Interviewer: The starting design is a 74-residue minibinder against a DUF4314 domain-containing protein from Desulfonatronospira.

The target sequence is: MRKSIMKAGDSVVVKSGTKDPDLEIDIGGWQGRIVEIDKNQKTFLIEWDSHTLKHMPSEVIEQCEAMNWDWERMYLYQEDIDPADPRDNNEDRENISSHLNNKYSWAGLGEEGKRILNVLEKAKSGDDIDAFVSV

The binder starts as: MTKAERIRRLRQRIAQRNDAIAFLEEALRRGEEEGMEEEEREEIEEAIASLRRIVRRTERQLFYELYLAPDDNQ

The two are predicted to dock like this:
């Protein structure tokens, strides 16, 4: 049996058919890196990679923000994950994570959050936020 | 989601929103020196006031998680 030992930093992919019971969605094919292993080694904390984050449905992120749930990481059992080749590096992930957090941190605040984001965008001197939003 | 994860997220949001306040406060200082229009100044001040209310609300939720919420099972 291959891959009986996994460690922090390893890249993994979620097996087909795996569902998140809280979000009630299929997470098969989501991929990330192990950032923590539970003391009893029954669960692994997986931090999603840039590809998974980039393609994460906006509804999932918005629901998580409204509930104060973490959409960037998930605990999974060893039987739900397989080793996988990395698809990105830490810089790629940090860039996407920062962008999504900036974009969605206001989603749980409704119209008040939209107004604040608009004022922030107007007050910025330049193109940094516009470059991320590039239409 | 565990208690620790909820606390981490709440702290992240407080920090992010305080950073936004600091950015807007700096924009006001520069605008005072450079002749910002009154309408623009008032819009920024209103956003800062809103952000401060949101931060206070989020801090109360963080206080609940730190001191009042029951511990998670393992």
């Amino acid at each position: 049996m291959r891959k009986s030992i996994m460690k922090a930093g390893d890249s993994v992919v979620v097996k087909s058919g795996t569902k998140d019971p809280d979000l009630e969605i299929d997470i098969g094919g989501w991929q990330g890196r192990i950032v923590e292993i539970d003391k009893n080694q029954k669960t692994f904390l997986i931090e999603w990679d840039s590809h998974t984050l980039k393609h994460m449905p906006s509804e999932v992120i918005e629901q998580c923000e409204a509930m104060n749930w973490d959409w960037e990481r998930m605990y999974l059992y060893q039987e739900d994950i397989d080793p996988a080749d990395p698809r990105d590096n830490n810089e790629d992930r940090e860039n996407i994570s920062s962008h999504l957090n900036n974009k969605y941190s206001w989603a749980g605040l409704g119209e008040e959050g939209k107004r604040i984001l608009n004022v922030l965008e107007k007050a910025k001197s330049g193109d940094d936020i516009d470059a991320f939003v590039s239409v | 989601m565990t208690k620790a994860e909820r606390i981490r997220r709440l702290r992240q949001r407080i920090a992010q929103r305080n950073d936004a306040i600091a950015f807007l406060e700096e924009a006001l200082r520069r605008g005072e020196e450079e002749g910002m229009e009154e309408e623009e100044r008032e819009e920024i001040e209103e956003a800062i006031a809103s952000l401060r209310r949101i931060v206070r609300r989020t801090e109360r939720q963080l206080f609940y998680e730190l001191y009042l919420a029951p511990d998670d099972n393992q």

How does it sit?

Designer: Two binder helices lie against the target. Ala20, Leu24, Ala47, Leu51 and Ile54 cover a hydrophobic patch formed by target Trp106, Leu109, Ile116, Val119 and Leu120. The binder's N-terminal end reaches a more polar region around target Glu65, Asn68 and Asp70. All structures and affinity changes here are computed predictions, with no measurement to confirm them. Each variant is compared with the parent, the best design so far.

Interviewer: What happens with I54N?

Designer: Ile54, in the binder's second helix, rests against target Leu109 and Glu112. Predicted affinity is lower, and the variant has no reliable placement. A polar amide probably makes a poor cover for the leucine.

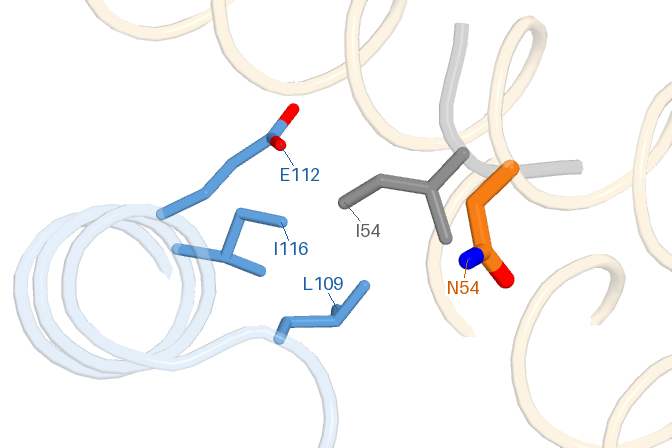
I54N beside target Leu109, Glu112 and Ile116, with the old side chain gray, the new one orange and target residues blue. Throughout, dashed lines are the polar contacts of just the one model drawn; the text follows the consensus of the predictions, so the two can differ.

Interviewer: And L24F, in the first helix?

Designer: Leu24 touches target Leu120. Predicted affinity is about the same, so the parent stays. The ring adds target Val119 and Ala123, but binder Ala20 loses Leu120 and binder Arg9 loses polar contacts, perhaps cancelling the gain.

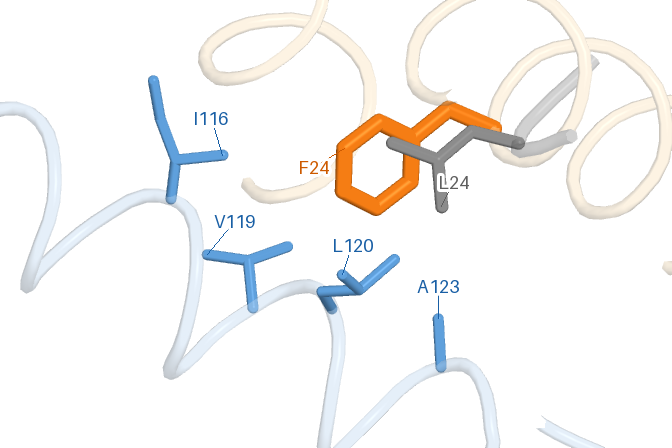
L24F with target Val119, Leu120 and Ala123.

Interviewer: What about A20M/L24E?

Designer: Both residues meet target Leu120, and Ala20 also meets Trp106. The pair is expected to reduce affinity sharply, and no dependable complex emerges. Methionine may crowd the patch, or glutamate may bury an unpaired charge; their effects cannot be separated.

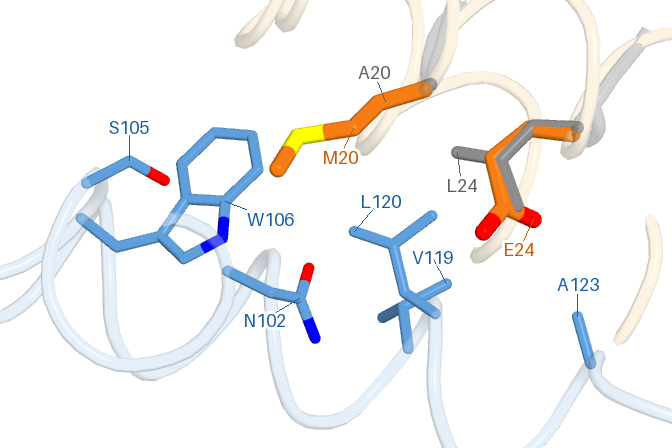
A20M/L24E laid onto the parent's pose, near target Trp106, Val119 and Leu120.

Interviewer: How does L51F/R57F fare?

Designer: In the second helix, Leu51 lies against target Trp106 and Ile116, while Arg57 only grazes Leu109 and Glu112. Predicted affinity is much lower, with the binding mode uncertain. A rigid ring may not fit the leucine's space, though neither substitution is isolated.

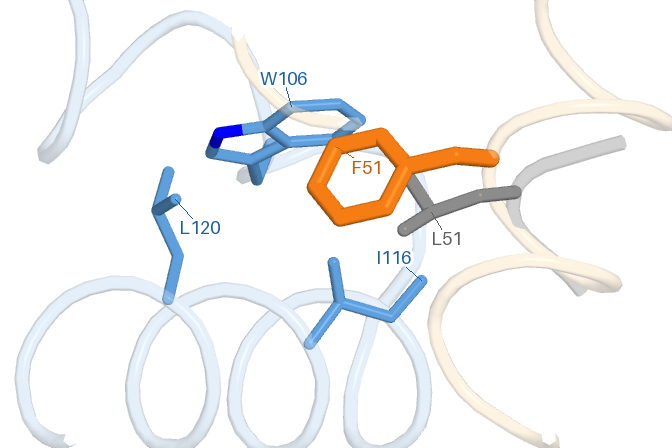
L51F among target Trp106, Ile116 and Leu120.

Interviewer: What does A20Q do?

Designer: Ala20's methyl group sits against target Trp106 and Leu120. Glutamine is expected to reduce affinity, and the pose becomes unreliable. I infer that there is little room here for a longer side chain, especially a polar one.

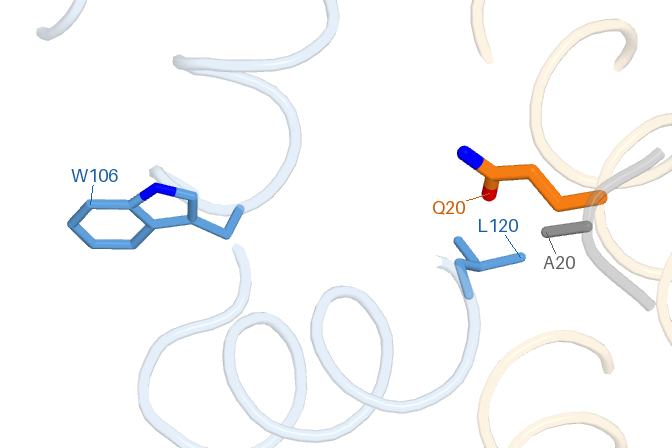
A20Q facing target Trp106 and Leu120.

Interviewer: And R17Y, about a turn earlier?

Designer: Arg17 hydrogen-bonds to the backbone of target Ser105 and leans on Trp106. Tyrosine is expected to enhance affinity, so this variant becomes the parent. Its ring touches target Trp106 and Leu109, and probably covers that nonpolar surface better than a flexible, charged chain does.

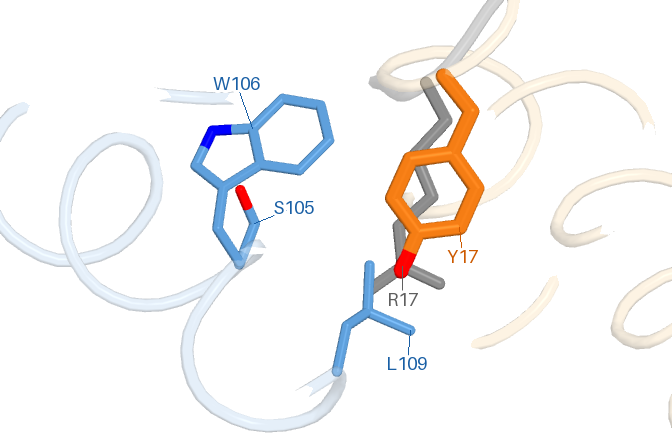
R17Y alongside target Ser105, Trp106 and Leu109.

Interviewer: What comes of R13H/Q16F, on the same helix?

Designer: Arg13 forms a salt bridge with target Glu65, hydrogen-bonds to Asn101 and touches Ser105. Gln16 only brushes target Asn101, Asn102 and Ser105. Predicted affinity is higher, and both substitutions carry forward. His13 hydrogen-bonds to target Glu65, while Phe16 settles against Asn102, Ser105 and Trp106. Burying more surface while keeping a partner for the glutamate plausibly helps, but the credit belongs to the pair.

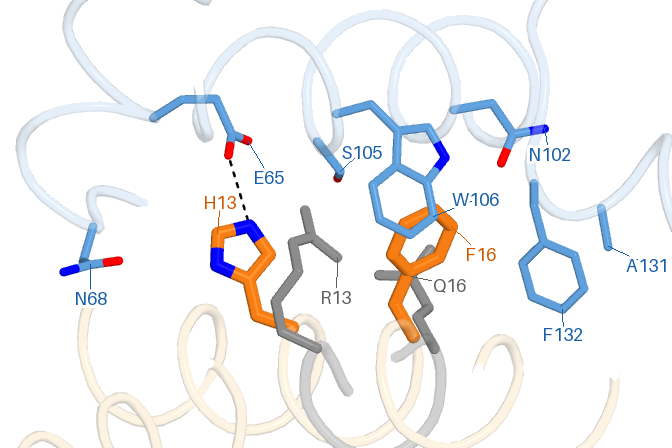
R13H/Q16F with target Glu65, Asn102, Ser105 and Trp106.

Interviewer: How about F23I/E40R?

Designer: Phe23, in the first helix, contacts target Leu120, Ala123 and Phe132; Glu40, in the second, has no lasting partner. Predicted affinity is essentially unchanged, and neither is kept. Ile23 touches target Leu120 and Lys124, while Arg40 reaches Lys122 and hydrogen-bonds to Val119's backbone. Binder Glu43 loses its salt bridge with Lys122, so gains and losses may balance.

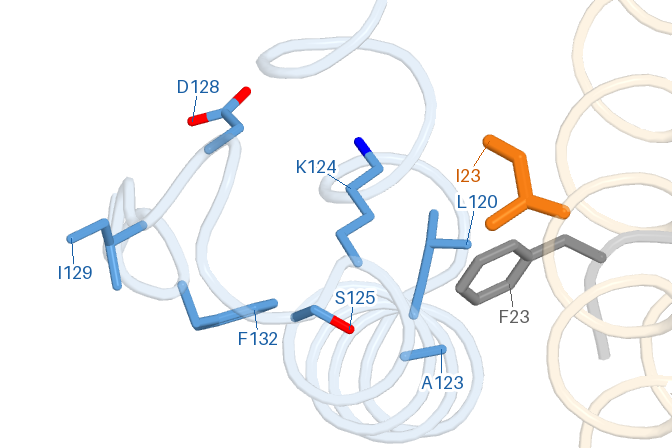
F23I near target Leu120, Lys124 and Phe132.

Interviewer: And M1F/F23I?

Designer: Met1, in the N-terminal loop, touches target Trp69 and makes a backbone hydrogen bond to Asp22; Phe23 sits as before. Predicted affinity holds about level, leaving the parent in place. Phe1 keeps those contacts and spreads onto target Leu23 and Asp70, while Ile23 again meets Leu120 and Lys124. Extra contact at a mobile terminus may be worth little.

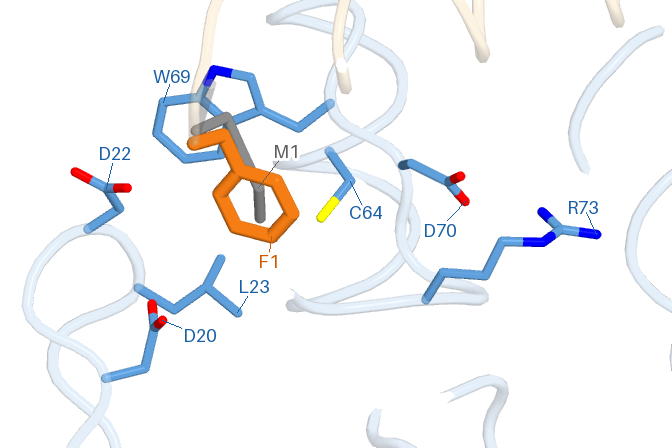
M1F with target Asp22, Leu23, Trp69 and Asp70.

Interviewer: What is the result of F16S/A20E?

Designer: Phe16 covers target Asn102, Ser105 and Trp106, and Ala20 touches Trp106, Leu120 and Phe132. Predicted affinity is far lower, without a trustworthy pose. Serine removes an aromatic cover and glutamate brings charge into a tight, nonpolar spot. Either could be responsible.

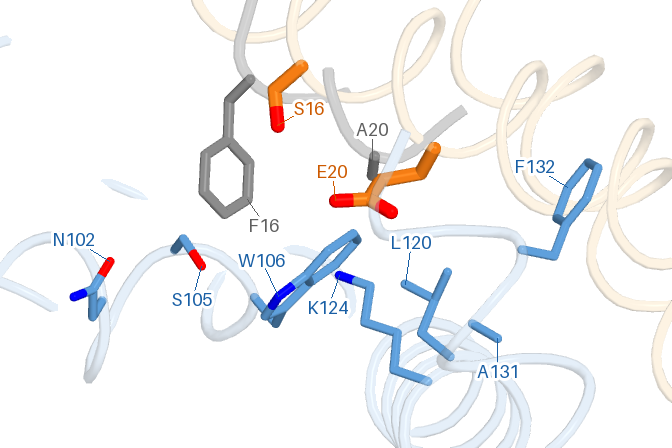
F16S/A20E around target Ser105, Trp106, Leu120 and Phe132.

Interviewer: What about E5I/R9I, early in the first helix?

Designer: Glu5 touches target Tyr75. Arg9 forms salt bridges with target Glu65 and Glu72, hydrogen-bonds to Asn101, and contacts Asn68 and Trp71. The pair is expected to reduce affinity greatly. Ile5 meets target Leu45, Asp70 and Tyr75, but Ile9 meets only Asp70. Losing the arginine's polar network is a likely cause, although it is not isolated.

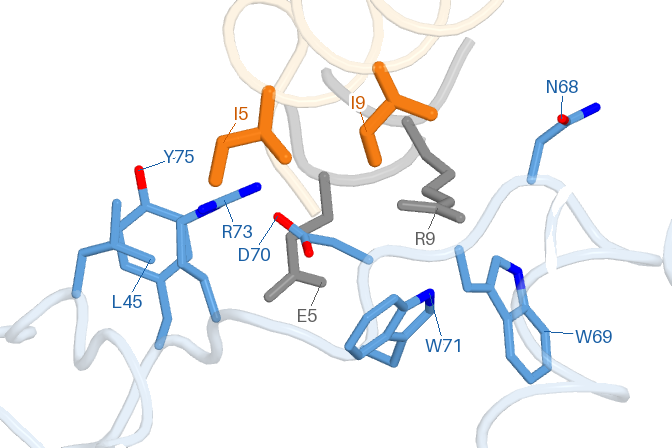
E5I/R9I near target Leu45, Asn68, Asp70 and Tyr75.

Interviewer: And L51F/R53E?

Designer: Leu51 contacts target Trp106 and Ile116; Arg53 pairs with target Glu112 and lies near Arg115. Predicted affinity is much lower, and the placement is doubtful. Glu53 would turn attraction to Glu112 into repulsion. Both variants containing Phe51 also fare badly, which suggests crowding without proving it.

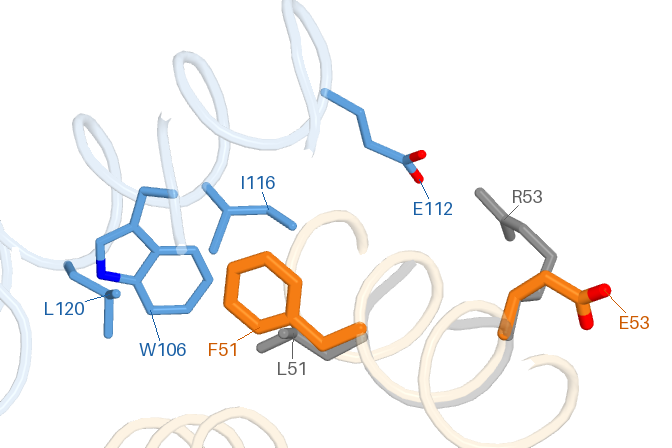
L51F/R53E laid onto the parent's pose, with target Trp106, Glu112 and Ile116.

Interviewer: What happens with R6P/A47D?

Designer: Arg6 makes glancing contact with target Asn68 and Trp69, and Ala47 sits against Val119. Together the substitutions are expected to reduce affinity steeply, and no convincing arrangement appears. Proline lacks the backbone NH that supports a helix, while aspartate would press a charge against valine. Both could contribute.

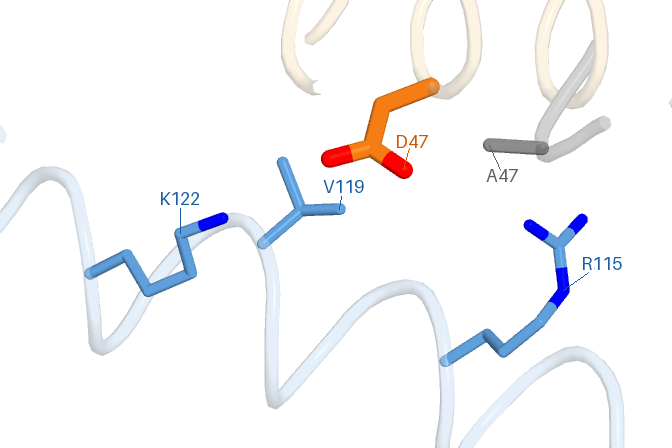
A47D beside target Arg115, Val119 and Lys122.

Interviewer: How does R30L/A47L compare?

Designer: Arg30, late in the first helix, has no consistent target partner, while Ala47 faces target Val119. Predicted affinity is far lower, with the pose unresolved. Leucine suits a nonpolar surface, so I suspect size matters at binder position 47, though R30L could share the blame.

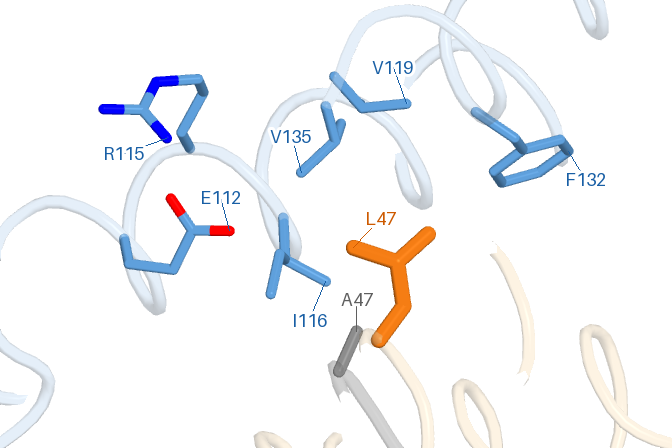
A47L with target Arg115, Ile116 and Val119.

Interviewer: And E5K/F23I?

Designer: Glu5 touches target Tyr75, and Phe23 touches Leu120, Ala123 and Phe132. The pair is expected to enhance affinity greatly and joins the parent. Lys5 forms a salt bridge with target Asp22, rests on Trp69 and makes a backbone-to-backbone hydrogen bond with Asp70. Ile23 contacts target Leu120, Lys124 and Phe132. The earlier F23I pairings are neutral, which points toward the lysine complementing an acidic region, but E5K is not seen alone.

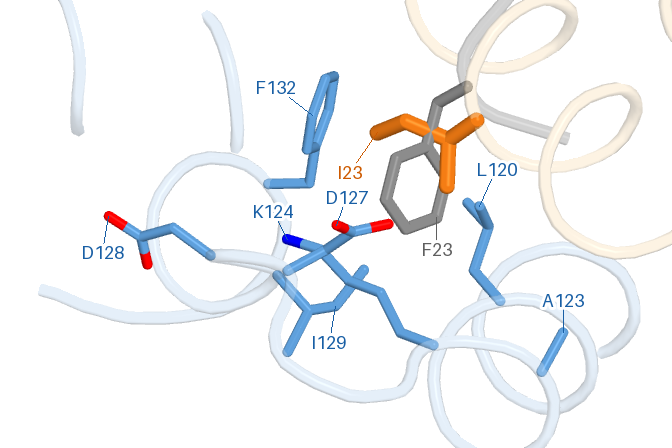
F23I with target Leu120, Ala123, Lys124 and Phe132.

Interviewer: What does R6P/L24N do?

Designer: Arg6 now rests on target Asn68 and Trp69, and Leu24 on Leu120. Predicted affinity is much lower. Pro6 retains only Asn68, Asn24 scarcely reaches the hydrophobic patch, and binder Lys5 loses its salt bridge to target Asp22. A disturbed helix and lost nonpolar contact may both matter.

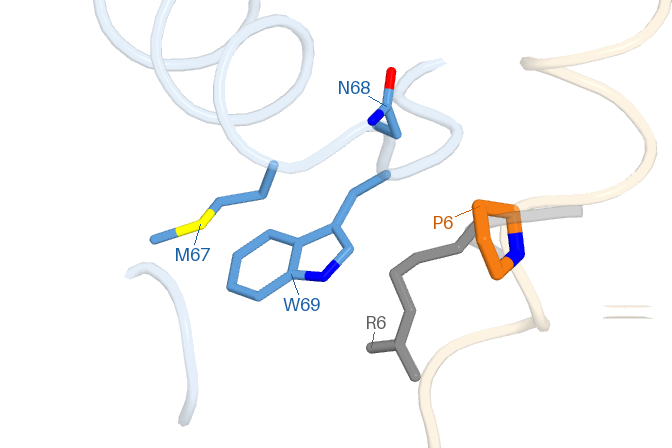
R6P next to target Met67, Asn68 and Trp69.

Interviewer: What about E34R?

Designer: Glu34, near the end of the first helix, makes no persistent target contact. Arginine is expected to reduce affinity. It does form a salt bridge with target Asp130, while binder Phe16 loses target Phe132 and binder Tyr17 loses its hydrogen bond to Ser105. Other contacts appear too, so the cause is unclear.

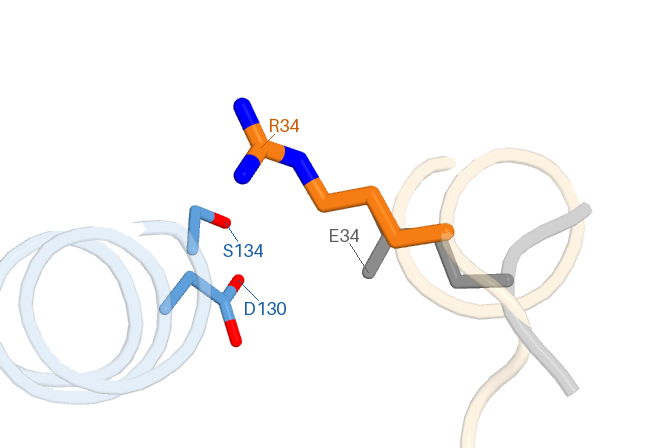
E34R near target Asp130 and Ser134.

Interviewer: And E40R by itself?

Designer: Glu40 only skims target Lys122. Predicted affinity hardly moves, and the parent stands. Arg40 gains a salt bridge with target Asp128 and a hydrogen bond to Val119's backbone, but repulsion from nearby Lys122 may offset them.

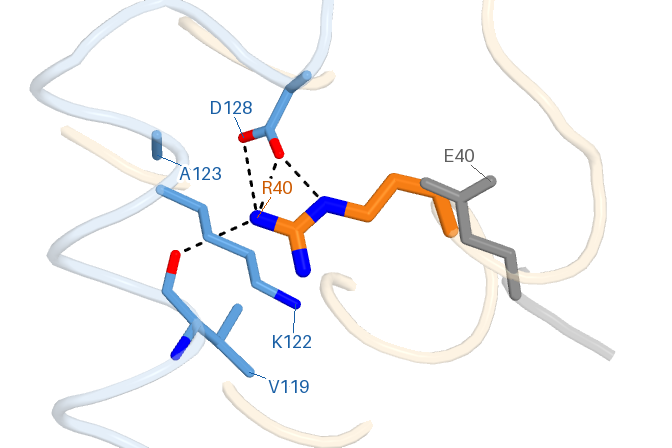
E40R with target Val119, Lys122 and Asp128.

Interviewer: How does R30Y fare?

Designer: In this parent, Arg30 hydrogen-bonds to the backbone of target Ser125. Predicted affinity is about the same, so the substitution is not kept. Tyr30 finds no stable partner, suggesting that this peripheral bond contributes little.

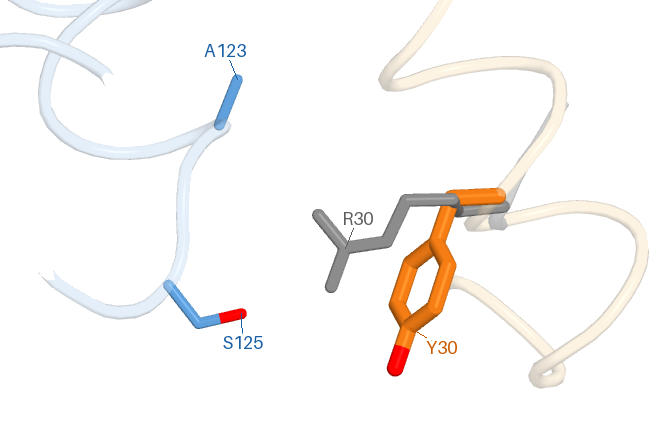
R30Y near target Ala123 and Ser125.

Interviewer: Which design comes out best overall?

Designer: The one carrying E5K/R13H/Q16F/R17Y/F23I. Its predicted affinity is far higher than the starting design's, and its interface is modelled with confidence.

Its sequence is: MTKAKRIRRLRQHIAFYNDAIAILEEALRRGEEEGMEEEEREEIEEAIASLRRIVRRTERQLFYELYLAPDDNQ

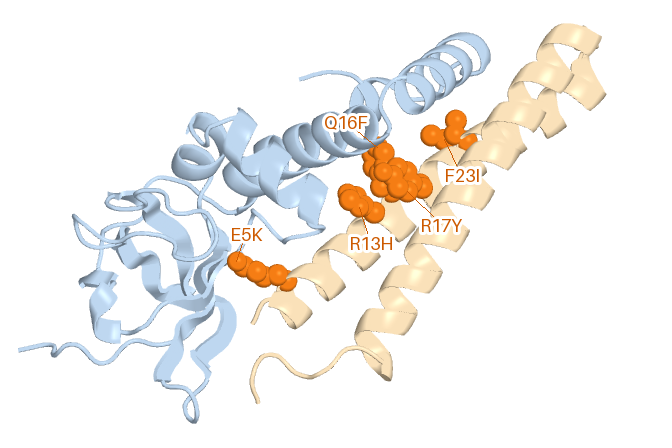
The whole final complex, with the target pale blue, the binder pale orange and side chains that differ from the start as orange spheres.

Interviewer: What does this target want from a binder?

Designer: The predictions favor a close-fitting nonpolar face over target Trp106, Leu109, Ile116, Val119 and Leu120. On the binder, that means small alanines at 20 and 47, leucine at 51, isoleucine at 54, and hydrophobic residues at 23 and 24, where aliphatic and aromatic side chains both appear acceptable. Phe16 and Tyr17 extend that cover around target Ser105 and Trp106.

Toward the acidic region, they favor positive charges and hydrogen-bonding groups: binder Lys5 for target Asp22, and binder Arg9 and His13 for target Glu65. Several of these preferences rest on paired substitutions and remain tentative.

They argue against polar or charged residues in the hydrophobic patch, extra bulk at 20, 47 or 51, and proline at 6. New salt bridges at the rim, from binder positions 34 or 40, bring no predicted gain in affinity.